A leucine just after the N-terminal methionine is the landmark of this site on the target, a DUF6514 family protein from Eubacteriales. The binder is an antibody Fv, and both of its chains meet that leucine.

Target sequence: MLFNKVYVGEAVENTLQIQYFVIQRENFYGIGLEEATERGILCDYEYFTEEQEEALEVAKMLQQGSVTLTSMTEILDDYIQ

Starting Fv: VH: QVQLQESGPGLVKPSETLSLTCTVSGFIDDFLNSHWVRQAPGKGLEWLGVIDYEGDSDYNTPFTSRLTISVDTSKNQFSLKLSSVTAADTAVYYCAREDLNSLAHWGQGTLVTVSS VL: EIVLTQSPDFQSVTPKEKVTITCRASQSILNNLHWYQQKPDQSPKLLIKHTNQLMSGIPSRFSGSGSGTDFTLTINSLEAEDAATYYCQQANYYRRTFGQGTKLEIK

Predicted starting complex, target first:
């Protein structure tokens, strides 16, 4: 599926370089995290809204909090519910 | 380090199909979208369409009935076919590849002339 | 469709002067605006991504600013090699659009 990936910012947490994105497919928006590791790039993408501005706000909050892949799922689960 | 190269015939007769291939080499990230852009002589850049690694594509509105973009990941290639060409389709055709949403990598371009 | 309108279409400029090129979007594109430079007989080259992020190897006299619908490319002290056509491009959606271009010439 075609999707758009818009860079929001980055963080360093425990020597991990993390990049944060707003993602879009059709009329759905979400967030994406990419962690650079010595073995490659780990990524996770989660769609959760039809509002681009909401996705941007969440991505900025994740970036400002230096959220990692391991904590993103829990944070998003709490946010959605 | 990503390199793109357009190839295909430089001359196409009116009403026929324009067919081009872009070969991608160097660092290849299969998750990046690939684009075709053209430029008529003396004119601006015109976005034609996009394709992802799964072969899903979307086209600029005026071209939806005539344009097909396809991908062959086994050859690191993506292609353009534009049917029913006229002189208005004479242009330099560029392939381009995304990096972080921008079109960071471009081929050198190939001129296609539509003439009898 | 998201329309980008550049201003001016053409400008003849004396070296070392400041040049400002604007790009206006028909709807908000947040910061999803990229600038390209194209010299005669060359492919476009990405100068600035995401409004204000200068690409590696691009001289610091180039800068970008703006958000939402109004964006600006600035060349603070024009050099002869900056004679080119400049395009803005939106990437708020995977269907891209380009501005019509701004041609800069050196006097």
């Amino acid at each position: 599926m075609l999707f758009n990936k818009v860079y929001v910012g980055e963080a360093v947490e425990n020597t991990l370089q993390i990049q944060y994105f707003v993602i879009q497919r059709e009329n759905f928006y979400g967030i994406g995290l990419e962690e650079a590791t010595e073995r490659g790039i780990l990524c996770d993408y989660e769609y959760f809204t039809e509002e681009q501005e909401e996705a941007l706000e969440v991505a900025k909050m994740l970036q400002q909090g230096s959220v990692t892949l391991t904590s993103m799922t829990e944070i998003l689960d709490d946010y959605i519910q | 380090q990503v390199q793109l190269q357009e190839s295909g015939p430089g001359l196409v007769k009116p009403s026929e199909t324009l067919s081009l291939t872009c070969t991608v080499s160097g660092f290849i990230d299969d998750f990046l979208n690939s684009h075709w852009v053209r430029q008529a002589p003396g004119k601006g850049l015109e976005w034609l369409g996009v394709i992802d690694y799964e072969g899903d594509s979307d086209y600029n509105t005026p071209f939806t009935s005539r344009l097909t973009i396809s991908v062959d990941t086994s050859k690191n290639q993506f292609s353009l076919k534009l049917s029913s060409v006229t002189a208005a389709d004479t242009a330099v055709y560029y392939c381009a590849r995304e990096d972080l949403n921008s079109l960071a990598h471009w081929g050198q371009g190939t001129l296609v002339t539509v003439s009898s | 469709e998201i329309v980008l309108t550049q201003s001016p279409d053409f400008q003849s400029v004396t070296p070392k002067e400041k040049v400002t090129i604007t790009c206006r979007a028909s709807q908000s594109i947040l910061n999803n605006l990229h600038w390209y430079q194209q010299k005669p007989d060359q492919s476009p080259k990405l100068l600035i991504k995401h409004t204000n992020q200068l690409m590696s190897g691009i001289p610091s006299r180039f800068s970008g600013s703006g958000s939402g619908t109004d964006f600006t490319l600035t060349i603070n002290s024009l050099e002869a090699e900056d004679a080119a056509t400049y395009y803005c491009q939106q990437a708020n959606y995977y269907r891209r659009t380009f501005g019509q271009g701004t041609k800069l010439e050196i006097k």

All structures and binding effects here are computed, not measured, and may be mistaken. Numbering is sequential along each chain, with no antibody scheme applied.

At the start, heavy-chain V50 and D52 and light-chain Y94 surround target L2. Heavy-chain D52, E54 and D56 hydrogen-bond to the backbone of target M1. Further along, light-chain N32 rests on target V6, and light-chain H50 on target Y7. Each mutant is compared with the parent, the best design so far.

## Mutant 1

What does light-chain Y93F do in CDR-L3?

Prediction: The replacement is neutral, and the parent stays. Y93 only grazes target N4, while F93 hydrogen-bonds to it through the binder's backbone. The tyrosine hydroxyl appears dispensable.

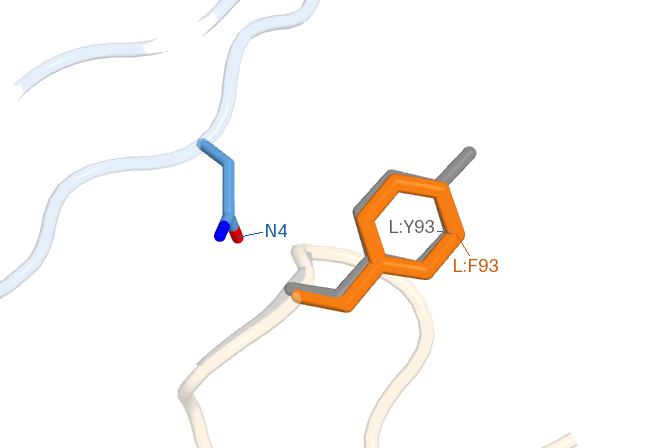
Light-chain Y93F near target N4, overlaid on the new pose, with the old side chain gray, the new one orange and the target blue. These views use one predicted model apiece and draw its polar contacts as dashes; the text counts only contacts that most of the models share.

## Mutant 2

How does heavy-chain D58E, in CDR-H2, compare?

Prediction: It ranks lower. D58 lies at the fringe of target L2. Glutamate keeps the charge and adds length, but the mutant cannot be placed reliably, so contacts do not explain the loss.

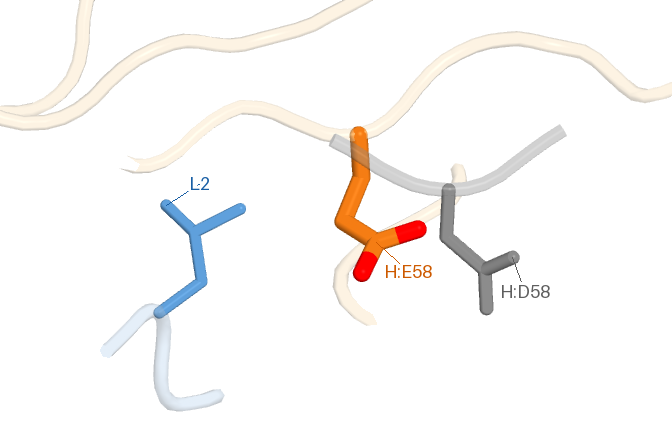
Heavy-chain D58E beside target L2.

## Mutant 3

What follows from heavy-chain E54S/light-chain N92T?

Prediction: The pair comes out behind. In the parent, E54 bonds to the backbone of target M1, and the backbone of N92 bonds to target N4. Serine may be too short, or branched threonine may disturb CDR-L3, but the new pose is uncertain and neither replacement is tested alone.

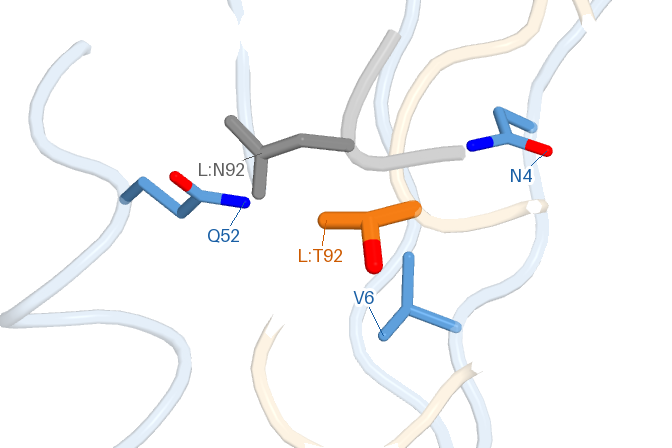
Light-chain N92T with target N4, V6 and Q52.

## Mutant 4

How does heavy-chain L100N/light-chain N32W fare?

Prediction: Computed affinity falls. L100 in CDR-H3 brushes target F21, and N32 in CDR-L1 lies against target V6. The mutant has no dependable pose. Either lost hydrophobic surface or crowding by tryptophan could be responsible.

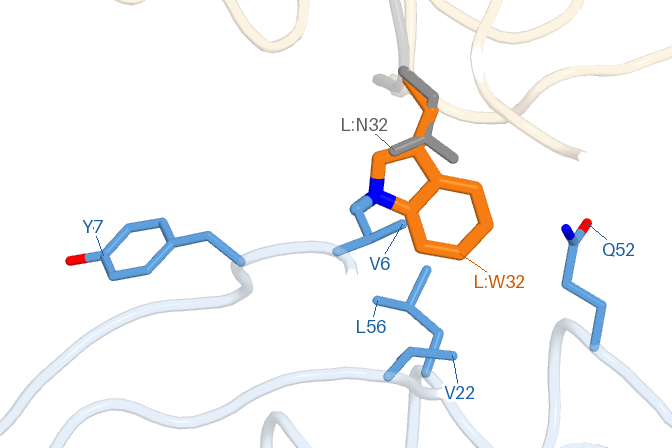
Light-chain N32W with target V6, Y7, V22, Q52 and L56.

## Mutant 5

What happens when light-chain Y93G removes the side chain?

Prediction: This mutant ranks higher and becomes the parent. G93 has only glancing contact with target N4, K5 and V6. Light-chain N92 loses its bond to target N4, while heavy-chain D29 gains one to the backbone of target I41. Since phenylalanine here is neutral, shedding the ring or gaining flexibility may let the Fv settle differently.

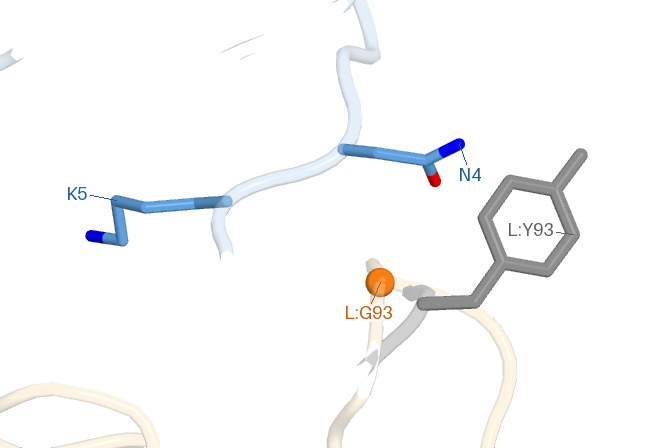
Light-chain Y93G near target N4 and K5, overlaid on the new pose.

## Mutant 6

What is the effect of heavy-chain N33F/light-chain Y94E?

Prediction: It is strongly deleterious. N33 in CDR-H1 hardly reaches target L2, whereas Y94 spreads across target L2, F3 and N4 and bonds to N4 through its own backbone. No trustworthy pose emerges. Charged glutamate plausibly suits this largely hydrophobic patch poorly, though the pair cannot separate the causes.

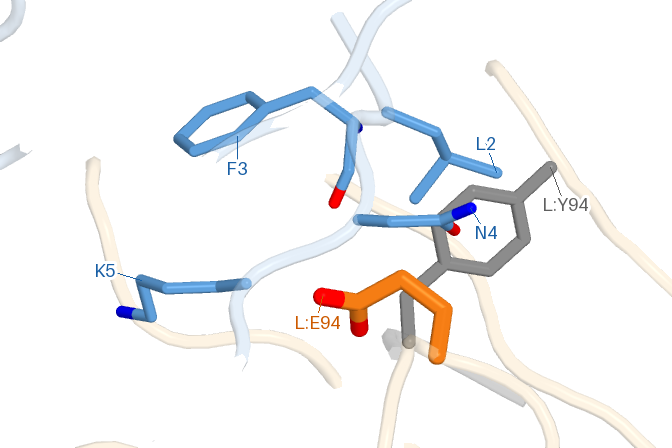
Light-chain Y94E with target L2, F3, N4 and K5.

## Mutant 7

How does light-chain Y94M perform alone?

Prediction: It ranks far lower. The ring covering target L2, F3 and N4 is gone, and the complex is no longer well defined. Methionine is hydrophobic, so hydrophobicity alone seems insufficient. The broad, flat shape of tyrosine probably matters.

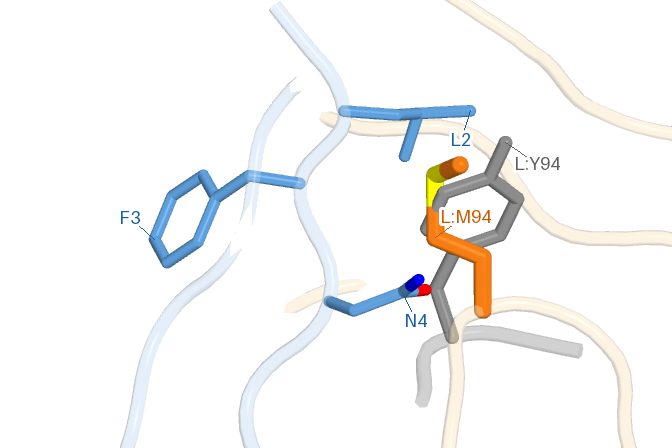
Light-chain Y94M on the parent's pose, with target L2, F3 and N4.

## Mutant 8

Where does heavy-chain L32D/E54Q rank?

Prediction: It comes out far behind. L32 in CDR-H1 skims target I41, and E54 bonds to the backbone of target M1. With the mutant's placement unresolved, the explanations are tentative: aspartate puts charge near a hydrophobic residue, and glutamine removes charge that may complement the target's amino terminus.

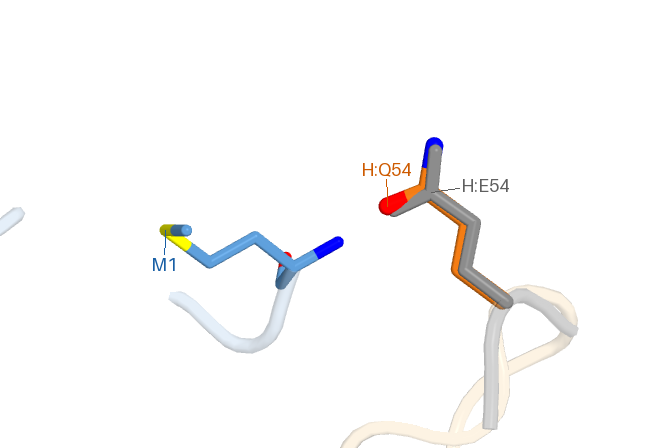
Heavy-chain E54Q on the parent's pose, with target M1.

## Mutant 9

What does heavy-chain D56F/light-chain Y94V do?

Prediction: Expected affinity falls sharply. D56 touches target M1 and bonds to its backbone, which a phenylalanine side chain cannot do. Valine is probably too small to cover target L2, F3 and N4 as Y94 does. The new contacts cannot be assigned, and either replacement may contribute.

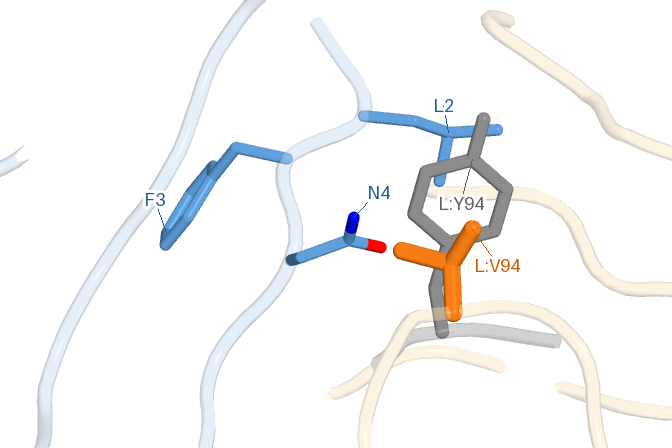
Light-chain Y94V on the parent's pose, with target L2, F3 and N4.

## Mutant 10

What comes of heavy-chain D99E/light-chain N31L?

Prediction: Modelled affinity rises greatly, and both replacements enter the parent. N31 in CDR-L1 has no consistent partner, but L31 lies against target Y7, a natural match of leucine and aromatic ring. D99 in CDR-H3 grazes target I41, and E99 also brushes target A36.

Elsewhere, heavy-chain N101 now meets target K5, while light-chain H50 bonds to target Q19 and contacts target F21. Leucine offers the clearer explanation, but its share is not isolated.

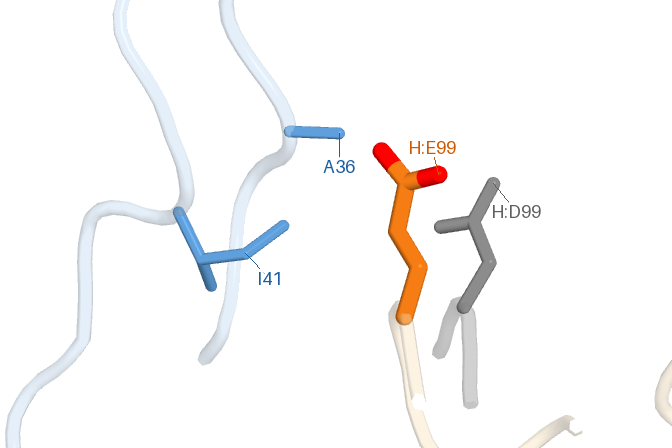
Heavy-chain D99E with target A36 and I41.

## Mutant 11

How does heavy-chain L32Q/L100F compare?

Prediction: The pair is advantageous and is carried forward. In the parent, L100 sits against target E34, A36 and I41. F100 keeps these and reaches target Q19, perhaps because its ring spans more of the strand surface. Q32 touches target I41 more lightly than L32 does.

Heavy-chain F31 gains target Y45, while heavy-chain F27 leaves target R39 and G40, and heavy-chain D29 loses its bond to target I41. The net benefit belongs to the replacements jointly.

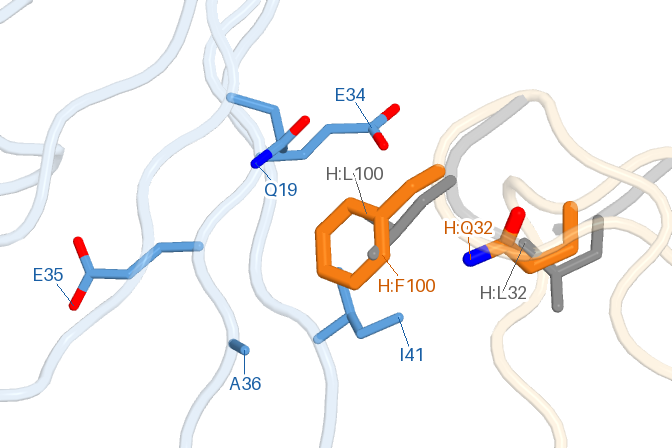
Heavy-chain L32Q/L100F with target Q19, E34, E35, A36 and I41.

## Mutant 12

What changes with heavy-chain I51L in CDR-H2?

Prediction: It is tolerated without gain, so the parent stands. Both isomers make only marginal contact with target L2. Heavy-chain F31 loses target Y45, suggesting that this contact is not essential.

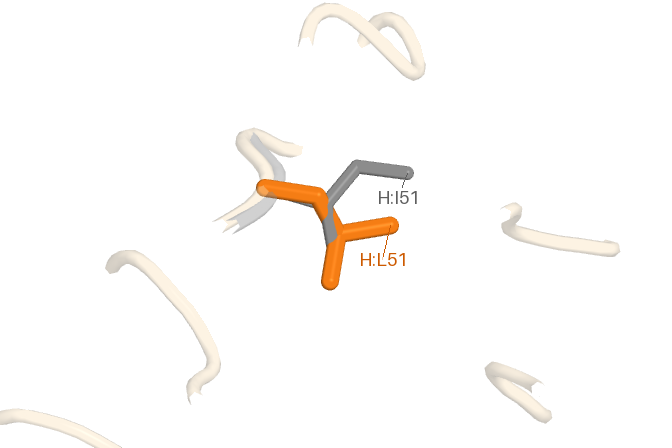
Heavy-chain I51L, with no target residue near enough to draw.

## Mutant 13

What does heavy-chain N33W do in CDR-H1?

Prediction: It ranks level with the parent and is not kept. Where asparagine scarcely meets target L2, tryptophan presses against L2 and F3. Heavy-chain F31 gains contact with target F3 and a backbone bond to target K5, and heavy-chain Q32 settles onto target I41. Heavy-chain D56, however, loses its bond to target M1. The gains and the loss may cancel.

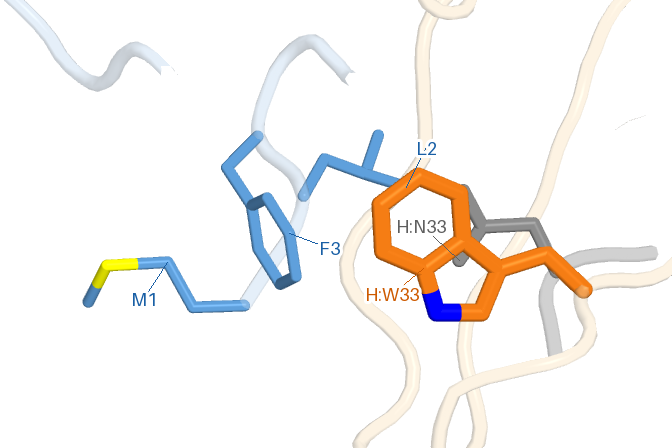
Heavy-chain N33W with target M1, L2 and F3.

## Mutant 14

How does heavy-chain F100Y/N101Y fare in CDR-H3?

Prediction: It is severely damaging. Y100 retains target I41 but gives up Q19, E34 and A36. Y101 keeps its contact and hydrogen bond with target K5 but loses F21. Heavy-chain E99 also slips off target I41, and the bonds from heavy-chain D56 to target M1 and light-chain H50 to target Q19 disappear. The added hydroxyl and bulk may together be more than this surface accommodates.

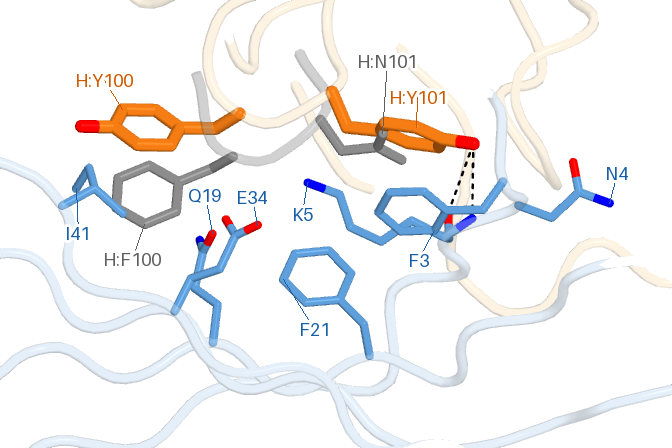
Heavy-chain F100Y/N101Y with target residues including K5, Q19, F21, E34 and I41.

## Mutant 15

What results from light-chain N32F/H50Q?

Prediction: The mutant ranks much lower. N32 contacts target V6 and Y7 and bonds to the Y7 backbone, whereas F32 keeps only V6. In CDR-L2, Q50 bonds to that backbone but lacks histidine's packing against target Y7 and F21 and its bond to Q19.

The Fv shifts, with heavy-chain N33 and F100 gaining contacts while heavy-chain F31 leaves target C43 and Y45 and heavy-chain E99 leaves target I41. The original pair may help align both chains.

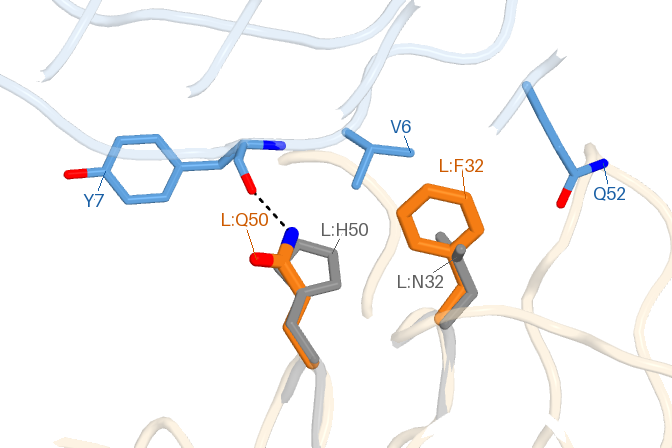
Light-chain N32F/H50Q near target V6, Y7 and Q52, overlaid on the new pose.

## What the predictions favor

Mutant 11 is the best design, ranking far above the start with a confidently predicted interface. It carries heavy-chain L32Q/D99E/L100F and light-chain N31L/Y93G.

Final Fv: VH: QVQLQESGPGLVKPSETLSLTCTVSGFIDDFQNSHWVRQAPGKGLEWLGVIDYEGDSDYNTPFTSRLTISVDTSKNQFSLKLSSVTAADTAVYYCAREEFNSLAHWGQGTLVTVSS VL: EIVLTQSPDFQSVTPKEKVTITCRASQSILLNLHWYQQKPDQSPKLLIKHTNQLMSGIPSRFSGSGSGTDFTLTINSLEAEDAATYYCQQANGYRRTFGQGTKLEIK

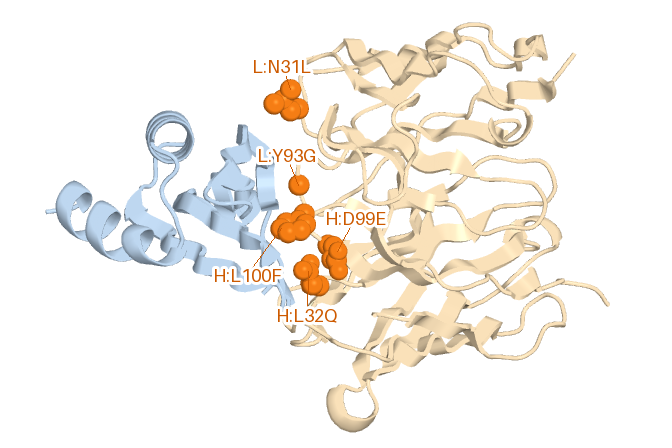
The final complex, with the target pale blue, the binder pale orange and side chains that differ from the start as orange spheres.

At the target's N-terminus, the predictions favor acidic heavy-chain D52, E54 and D56 bonding to the M1 backbone, with heavy-chain V50 and the ring of light-chain Y94 against target L2. Next door, at light-chain position 93, glycine is preferred to an aromatic residue.

Around target Y7, they favor hydrophobic light-chain L31 alongside light-chain N32, H50 and Q53, which combine packing with hydrogen bonds. Around target I41, they favor the rings of heavy-chain F31 and F100 together with heavy-chain E99, while small, polar heavy-chain N101 bridges target K5 and F21.

The clearest replacements to avoid are light-chain Y94M and heavy-chain D58E, each tested alone. Evidence from pairs also argues against other nonaromatic residues at light-chain 94, removing the acids at heavy-chain 54 or 56, large rings at light-chain 32, and tyrosines at both heavy-chain 100 and 101.